Student: The target is a bacterial PadR N-terminal domain-containing transcription regulator, possibly just one domain of it: MIKFFLLKVLYKDKESYGYKIVKRIEELSEGLCRPTESTIYPALEQLKKGGYVEVRKESAGARVKKIYALNESGRSVYRAAAKAYGEIIPLLREAIML

The starting binder is an antibody Fv: VH: QVQLQESGPGLVKPSETLSLTCTVSGFSISGYGVHWVRQAPGKGLEWLGVIHVGVVPDYNTPFTSRLTISVDTSKNQFSLKLSSVTAADTAVYYCARVYDGGLGHWGQGTLVTVSS VL: EIVLTQSPDFQSVTPKEKVTITCRASQSVRSSLHWYQQKPDQSPKLLIKHASELASGIPSRFSGSGSGTDFTLTINSLEAEDAATYYCQQSFYFPQTFGQGTKLEIK

Modelled complex:
Amino acid sequence: MIKFFLLKVLYKDKESYGYKIVKRIEELSEGLCRPTESTIYPALEQLKKGGYVEVRKESAGARVKKIYALNESGRSVYRAAAKAYGEIIPLLREAIML
Amino acid sequence: QVQLQESGPGLVKPSETLSLTCTVSGFSISGYGVHWVRQAPGKGLEWLGVIHVGVVPDYNTPFTSRLTISVDTSKNQFSLKLSSVTAADTAVYYCARVYDGGLGHWGQGTLVTVSS
Amino acid sequence: EIVLTQSPDFQSVTPKEKVTITCRASQSVRSSLHWYQQKPDQSPKLLIKHASELASGIPSRFSGSGSGTDFTLTINSLEAEDAATYYCQQSFYFPQTFGQGTKLEIK
Repeated sequence: MIKFFLLKVLYKDKESYGYKIVKRIEELSEGLCRPTESTIYPALEQLKKGGYVEVRKESAGARVKKIYALNESGRSVYRAAAKAYGEIIPLLREAIML
Repeated sequence: QVQLQESGPGLVKPSETLSLTCTVSGFSISGYGVHWVRQAPGKGLEWLGVIHVGVVPDYNTPFTSRLTISVDTSKNQFSLKLSSVTAADTAVYYCARVYDGGLGHWGQGTLVTVSS
Repeated sequence: EIVLTQSPDFQSVTPKEKVTITCRASQSVRSSLHWYQQKPDQSPKLLIKHASELASGIPSRFSGSGSGTDFTLTINSLEAEDAATYYCQQSFYFPQTFGQGTKLEIK
């Protein structure tokens, strides 16, 4: 679930960095998902190792900021995952009816 | 240990279908895309396409009408079929798995010759 | 389609010298550019990932730099076993593409 929101944020925003990603996940989930930076970095590393995101370093004075973006593999996987969730959500609503 | 191994016939007649299998081990196939790349003798590397389990394959533009890439998760096998082959399709065919954005794990390659 | 143009196509180099190979993309691929080494009758071997990150098990004499459209592979002290063909590859857009290759020979 956290990886899906990471893909969604990077798909919608094109590129982003740790703190901003955390805020955007909270916004896009309407407060239901509230990760921390310590939670998202392992998931971002897994997405990078899997070949779905790229990272670049941006110098900002004395600090280095990591900027994440989806490559086309990541965009393709996000589109497939978003489509799958869109098809299953109505079925789950009918099954639960609470 | 990640391993990929291509197999298939080394000789295919013109106009027929080239069919290859990539058998993989040492990793969860649902976590990684598998790419197909070929290299004509004495030439450079050409990306053919990629498949992620559960996702429609993406193909290089010249191959969209002739190329089919698929996966059989029960056998840990990826497949490539290229229809209507000509001598221009003679190449070493590789399957490869992504590692951190790049293609870090490659099969040994299999030469396919298209000849009468 | 992103065209990757390598320079030079061929280079004959003396051992221990510094070698620089460039890769220019027809449009920005950010940092999604990777470098491969291929020796005769062998599969390509990943050297550099994400423009500048050394792949596992690759000697530190190899390094990469650049972002956007201009990238460089550097071999700081060439060794005899580095005679090979080198390719850049971009993974930011589909279709993924390779450069035409740079063949290094040892004098």

Where do they meet?

Tutor: The site spans helical target residues Lys48 to Gly50 and several from Glu72 to Ala80, strand residues including Glu54 and Arg56, and loop residues including Glu15, Tyr52 and Asn71. Binder residues carry H: for heavy or L: for light, numbered sequentially along each chain; unprefixed residues are the target's. All structures and binding effects here are computed predictions, not experimental measurements.

Student: What happens with H:p.Val55Thr and L:p.Arg30Lys together?

Tutor: Computed binding goes down, so the starting Fv remains the template, meaning the best design so far. There, H:Val55 in CDR-H2 rests against target Ala80, and L:Arg30 in CDR-L1 forms a salt bridge with Glu15. Threonine adds polarity and lysine shortens the charge's reach. Either might hurt, but this design has no reliable modelled arrangement to inspect.

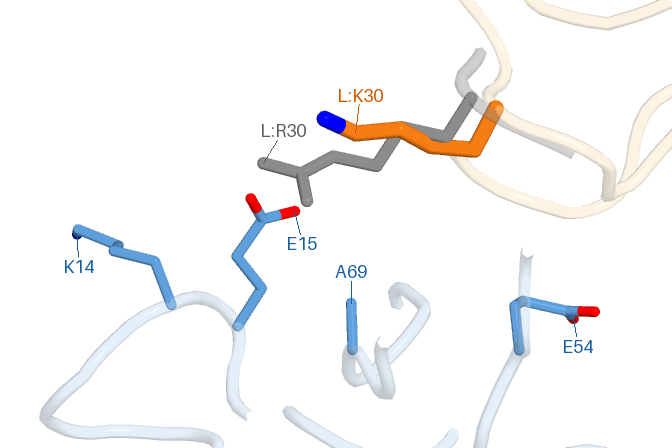
L:p.Arg30Lys is shown with the old side chain gray, the new one orange, and target Lys14, Glu15, Glu54 and Ala69 blue. Dashes in these pictures mark polar contacts in a single prediction; the text counts only contacts that most of the models share.

Student: And H:p.Asp100Glu, in CDR-H3?

Tutor: Predicted binding is weaker than the template's. The aspartate pairs with target Lys48 while its backbone hydrogen-bonds to that of Lys49. Glutamate keeps the charge, so its extra length may be the problem, though its placement is uncertain.

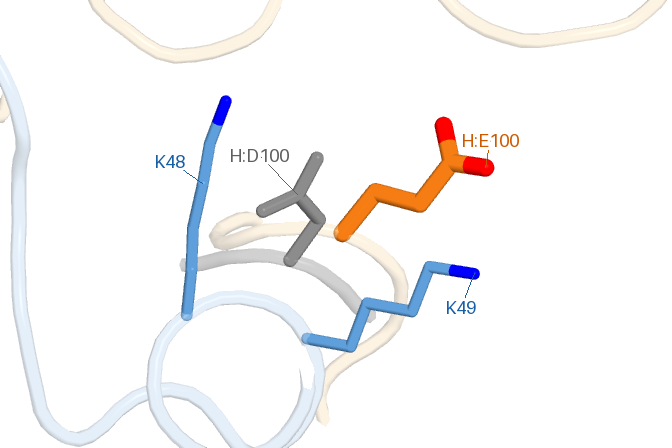
H:p.Asp100Glu appears beside target Lys48 and Lys49.

Student: What does H:p.Gly33Ser do in CDR-H1?

Tutor: Computed binding goes up sharply, and this design becomes the template. Glycine only grazes target Tyr52, and serine grazes both Tyr52 and Gly50. Meanwhile, H:Gly31 loses its backbone hydrogen bond to Tyr52, and L:Arg30 comes near the similarly charged Arg56. These contacts don't explain so large a gain.

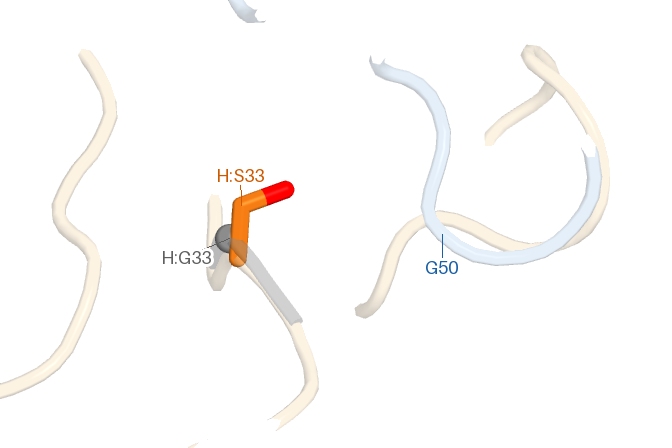
H:p.Gly33Ser is drawn with target Gly50.

Student: How about H:p.Gly31Leu with L:p.Phe92His?

Tutor: That pair makes predicted binding much weaker. In the template, H:Gly31 just brushes target Tyr52, whereas L:Phe92 in CDR-L3 lies against Glu54 and Asn71 and hydrogen-bonds through its backbone to Glu72 and Arg75. Leucine might crowd its loop, or the more polar histidine might pack poorly. The new complex is uncertain, and neither mutation can be singled out.

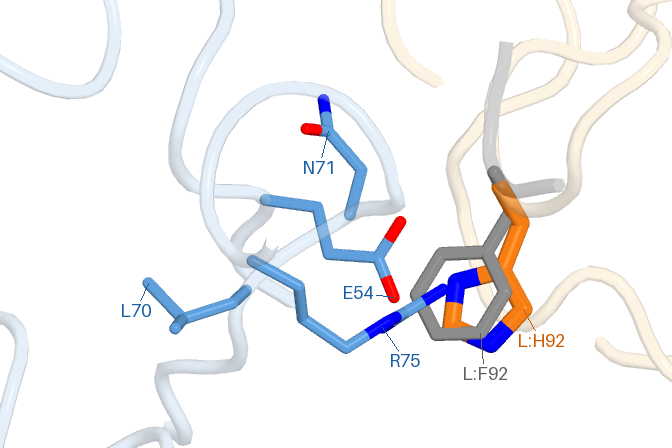
L:p.Phe92His sits among target Glu54, Leu70, Asn71 and Arg75.

Student: What comes of H:p.Val53Gly with L:p.Ser31Phe?

Tutor: Predicted binding is stronger, and both enter the template. H:Val53 has no consistent target contact, while glycine lightly touches Tyr52. Nearby, H:Ser33 gains a hydrogen bond to Tyr52 as H:His52 loses one, H:His52 meets Ser73, and H:Val56 meets Ala80. Removing the branched side chain may let CDR-H2 settle. L:Phe31 keeps serine's backbone hydrogen bond to Glu54 and adds packing against Arg56.

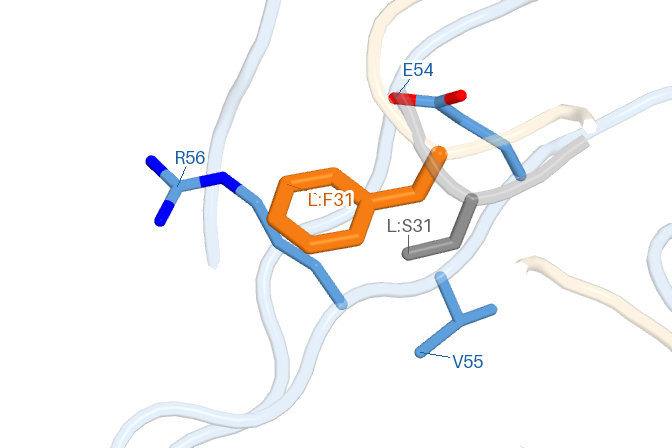
L:p.Ser31Phe is shown with target Glu54, Val55 and Arg56.

Student: And the reversal L:p.Phe31Ser?

Tutor: Computed binding is essentially unchanged, and the template keeps phenylalanine. Serine gives up the contact with target Arg56 but holds the backbone bond to Glu54. That packing therefore seems dispensable, which points to H:p.Val53Gly as the source of the previous gain.

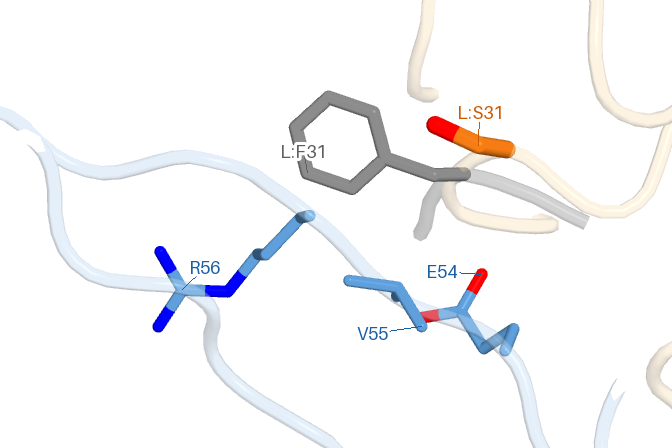
L:p.Phe31Ser is shown with target Glu54, Val55 and Arg56.

Student: What about H:p.Val98Asn, in CDR-H3?

Tutor: Computed binding goes up, so asparagine joins the template. Valine simply leans on target Gly50, whereas asparagine hydrogen-bonds to the backbone of Lys49 and Gly50. A small amide plausibly suits these polar backbone groups better than a hydrocarbon does. Elsewhere, H:Ser33 loses its bond to Tyr52, and H:Asp100 is no longer near Glu45, possibly easing repulsion.

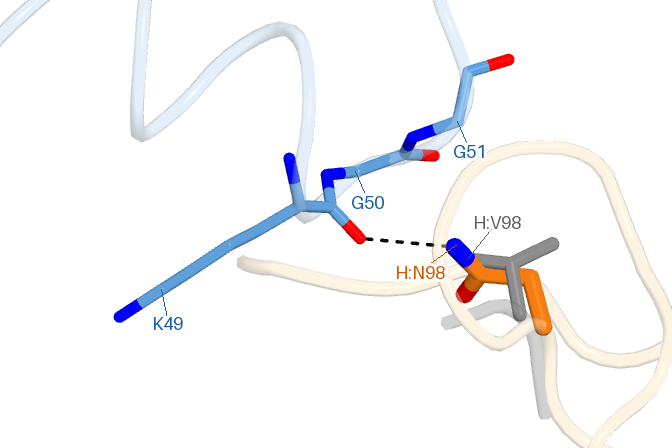
H:p.Val98Asn appears with target Lys49, Gly50 and Gly51.

Student: How does H:p.His52Trp fare?

Tutor: Predicted binding is far weaker. This CDR-H2 histidine nestles against target Tyr52, Ser73 and Val77. Tryptophan's double ring may be too large for that space, although no dependable structure emerges to show it.

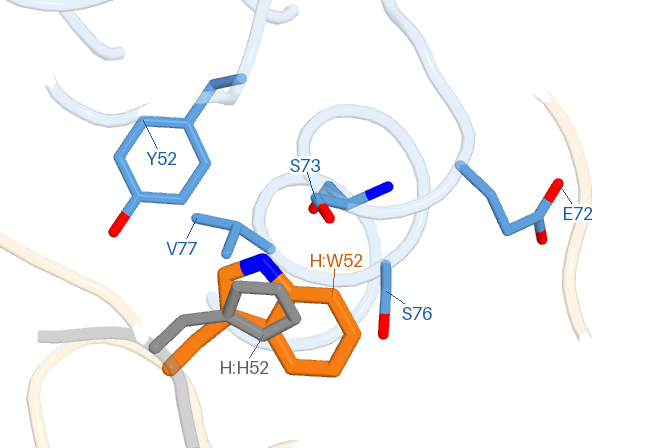
H:p.His52Trp is drawn amid target Tyr52, Glu72, Ser73, Ser76 and Val77.

Student: And H:p.Asp58Asn, in the same loop?

Tutor: Computed binding stays about level, and the template keeps aspartate. Both side chains hydrogen-bond to target Ser76, suggesting that this contact needs no negative charge. H:His52 also gains a bond to Ser73, without evident benefit.

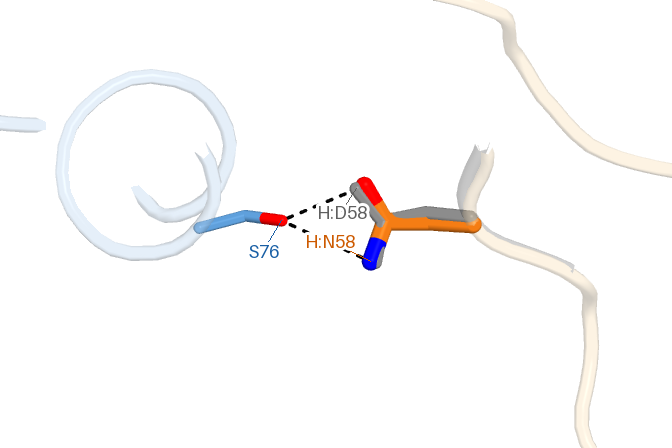
H:p.Asp58Asn appears beside target Ser76.

Student: What if H:p.His52Asn accompanies H:p.Asp58Asn?

Tutor: Computed binding goes down steeply. Since H:p.Asp58Asn alone is neutral, losing the histidine is the likely cause. Yet H:Asn52 still touches target Tyr52, Ser73 and Val77 and hydrogen-bonds to Ser73, while H:Asn58 holds Ser76. Other contacts appear, including a backbone bond from H:Gly53 to Tyr52, though H:Asn98 loses its bond to Lys49. The contacts hardly account for the size of the drop; perhaps the ring fills this space better than an amide.

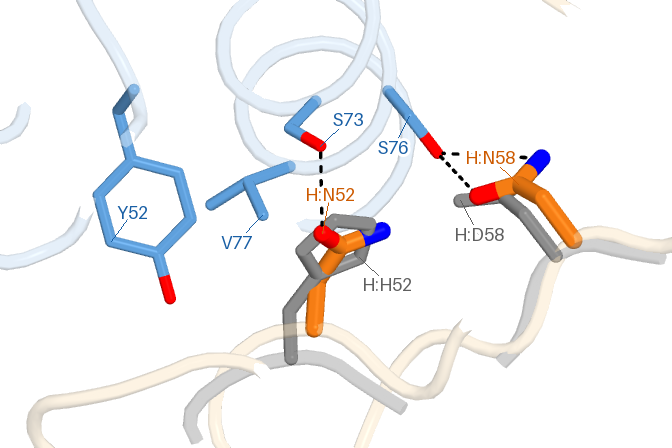
H:p.His52Asn and H:p.Asp58Asn are shown with target Tyr52, Ser73, Ser76 and Val77.

Student: What do H:p.Gly54Thr and H:p.Asn98Thr do together?

Tutor: They leave predicted binding weaker than the template's. Neither H:Gly54 nor its replacement steadily touches the target. H:Thr98 keeps the bond to Gly50's backbone and rests against Gly51, but lacks the bond to Lys49. That loss may matter, as may replacing a flexible glycine in CDR-H2; this design cannot separate them.

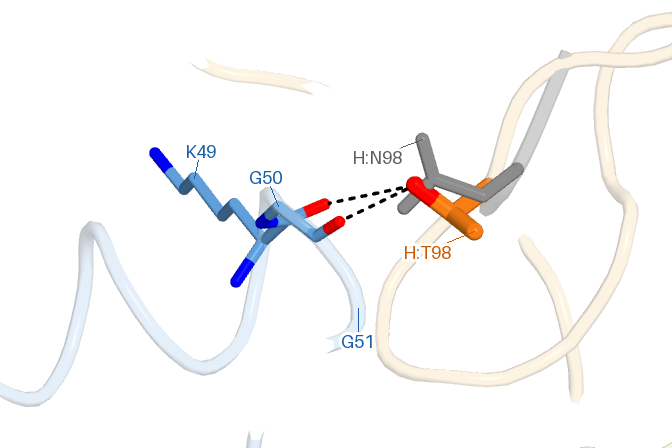
H:p.Asn98Thr is drawn with target Lys49, Gly50 and Gly51.

Student: And H:p.Asn98Gln by itself?

Tutor: Computed binding goes down. The longer amide bonds to the backbone of target Gly50 and Gly51 instead of Lys49 and Gly50. Contacts gained elsewhere, including H:Ser33 with Tyr52 and H:Tyr99 and H:Asp100 with Lys49, don't compensate. Valine, threonine and glutamine all lack asparagine's bond to Lys49, suggesting that its particular reach matters.

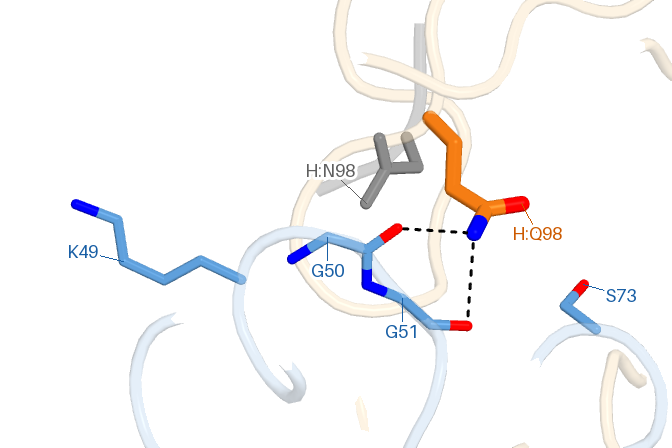
H:p.Asn98Gln appears with target Lys49, Gly50, Gly51 and Ser73.

Student: How about L:p.Ser32Tyr with L:p.Ser91Thr?

Tutor: Predicted binding is much weaker. L:Ser32 in CDR-L1 holds target Glu54 through backbone and side-chain hydrogen bonds, while L:Ser91 in CDR-L3 skims Asn71 and Glu72. Tyrosine may not fit where serine does, but the new geometry is unresolved and threonine could contribute too.

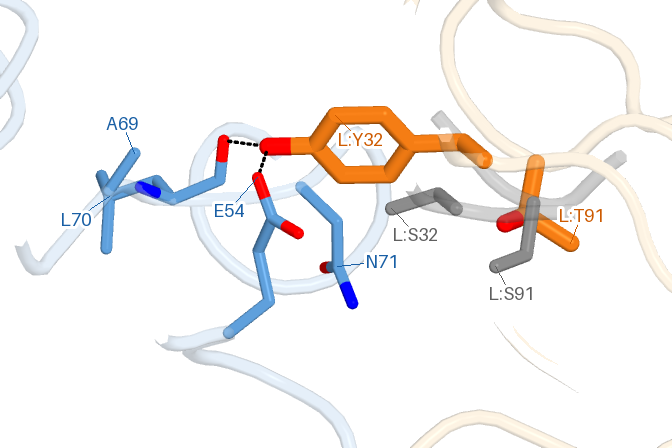
L:p.Ser32Tyr and L:p.Ser91Thr are shown with target Glu54, Ala69, Leu70 and Asn71.

Student: What follows from L:p.Arg30Tyr?

Tutor: With tyrosine, computed binding goes down. The template's arginine forms salt bridges with target Glu15 and Glu54, despite lying near Arg56. Tyrosine makes no lasting contact, and L:Phe31 loses its backbone bond to Glu54. Pairing with these acids apparently outweighs the nearby repulsion.

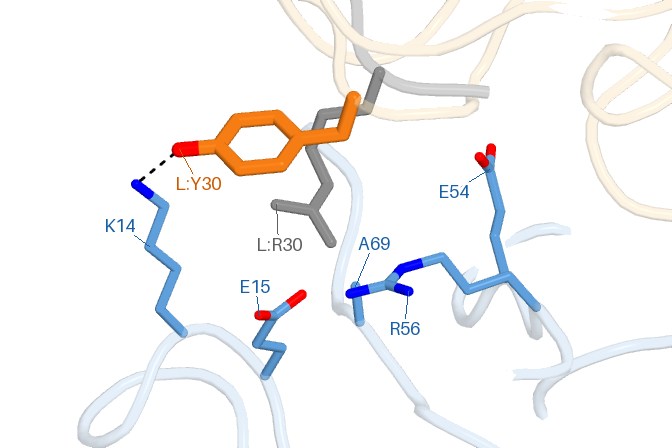
L:p.Arg30Tyr is drawn with target Lys14, Glu15, Glu54, Arg56 and Ala69.

Student: And L:p.Phe94Gln, in CDR-L3?

Tutor: The result is far weaker predicted binding. Phenylalanine lies across target Glu72 and Ser73, while glutamine keeps only the Glu72 contact. A flexible polar chain probably cannot replace the ring's broad packing surface.

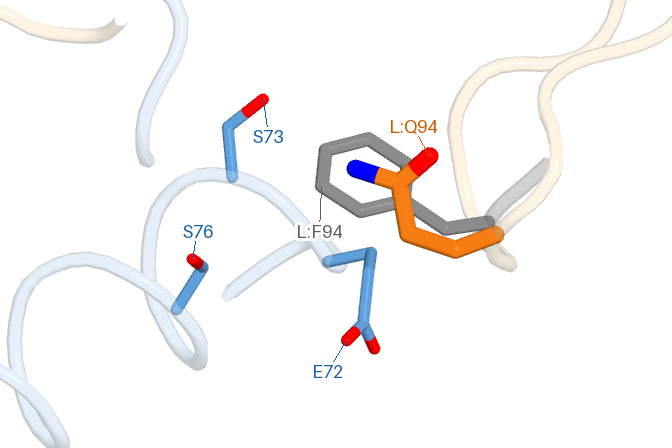
L:p.Phe94Gln appears beside target Glu72, Ser73 and Ser76.

Student: Which design is best overall?

Tutor: It is the template carrying H:p.Gly33Ser, H:p.Val53Gly, H:p.Val98Asn and L:p.Ser31Phe: VH: QVQLQESGPGLVKPSETLSLTCTVSGFSISGYSVHWVRQAPGKGLEWLGVIHGGVVPDYNTPFTSRLTISVDTSKNQFSLKLSSVTAADTAVYYCARNYDGGLGHWGQGTLVTVSS VL: EIVLTQSPDFQSVTPKEKVTITCRASQSVRFSLHWYQQKPDQSPKLLIKHASELASGIPSRFSGSGSGTDFTLTINSLEAEDAATYYCQQSFYFPQTFGQGTKLEIK

Its predicted binding is far stronger than the starting Fv's, and its interface is modelled with confidence.

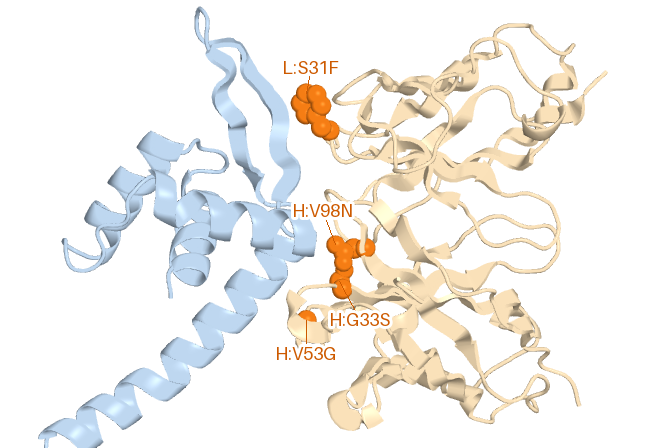
The whole final complex shows the target in pale blue, the binder in pale orange, and side chains that differ from the start as orange spheres.

Student: So what does this target want from a binder?

Tutor: In the heavy chain, the predictions favor H:Ser33, for reasons the contacts leave unclear, and the minimal H:Gly53. They favor the compact ring of H:His52 against target Tyr52, Ser73 and Val77, the short amide of H:Asn98 at the Lys49 and Gly50 backbone, and the short acid of H:Asp100 opposite Lys48. Ser76 accepts either H:Asp58 or H:Asn58 as a hydrogen-bond partner.

In the light chain, they favor positive L:Arg30 near Glu15 and Glu54 and aromatic L:Phe94 over Glu72 and Ser73, while L:Phe31 and L:Ser31 serve about equally. Small, polar L:Ser32 and aromatic L:Phe92 also look worth keeping, though that evidence comes from paired mutations. The predictions argue against lengthening H:Asn98 or H:Asp100, swapping H:His52 for a bulkier ring or a small amide, and giving up the charge of L:Arg30 or the ring of L:Phe94.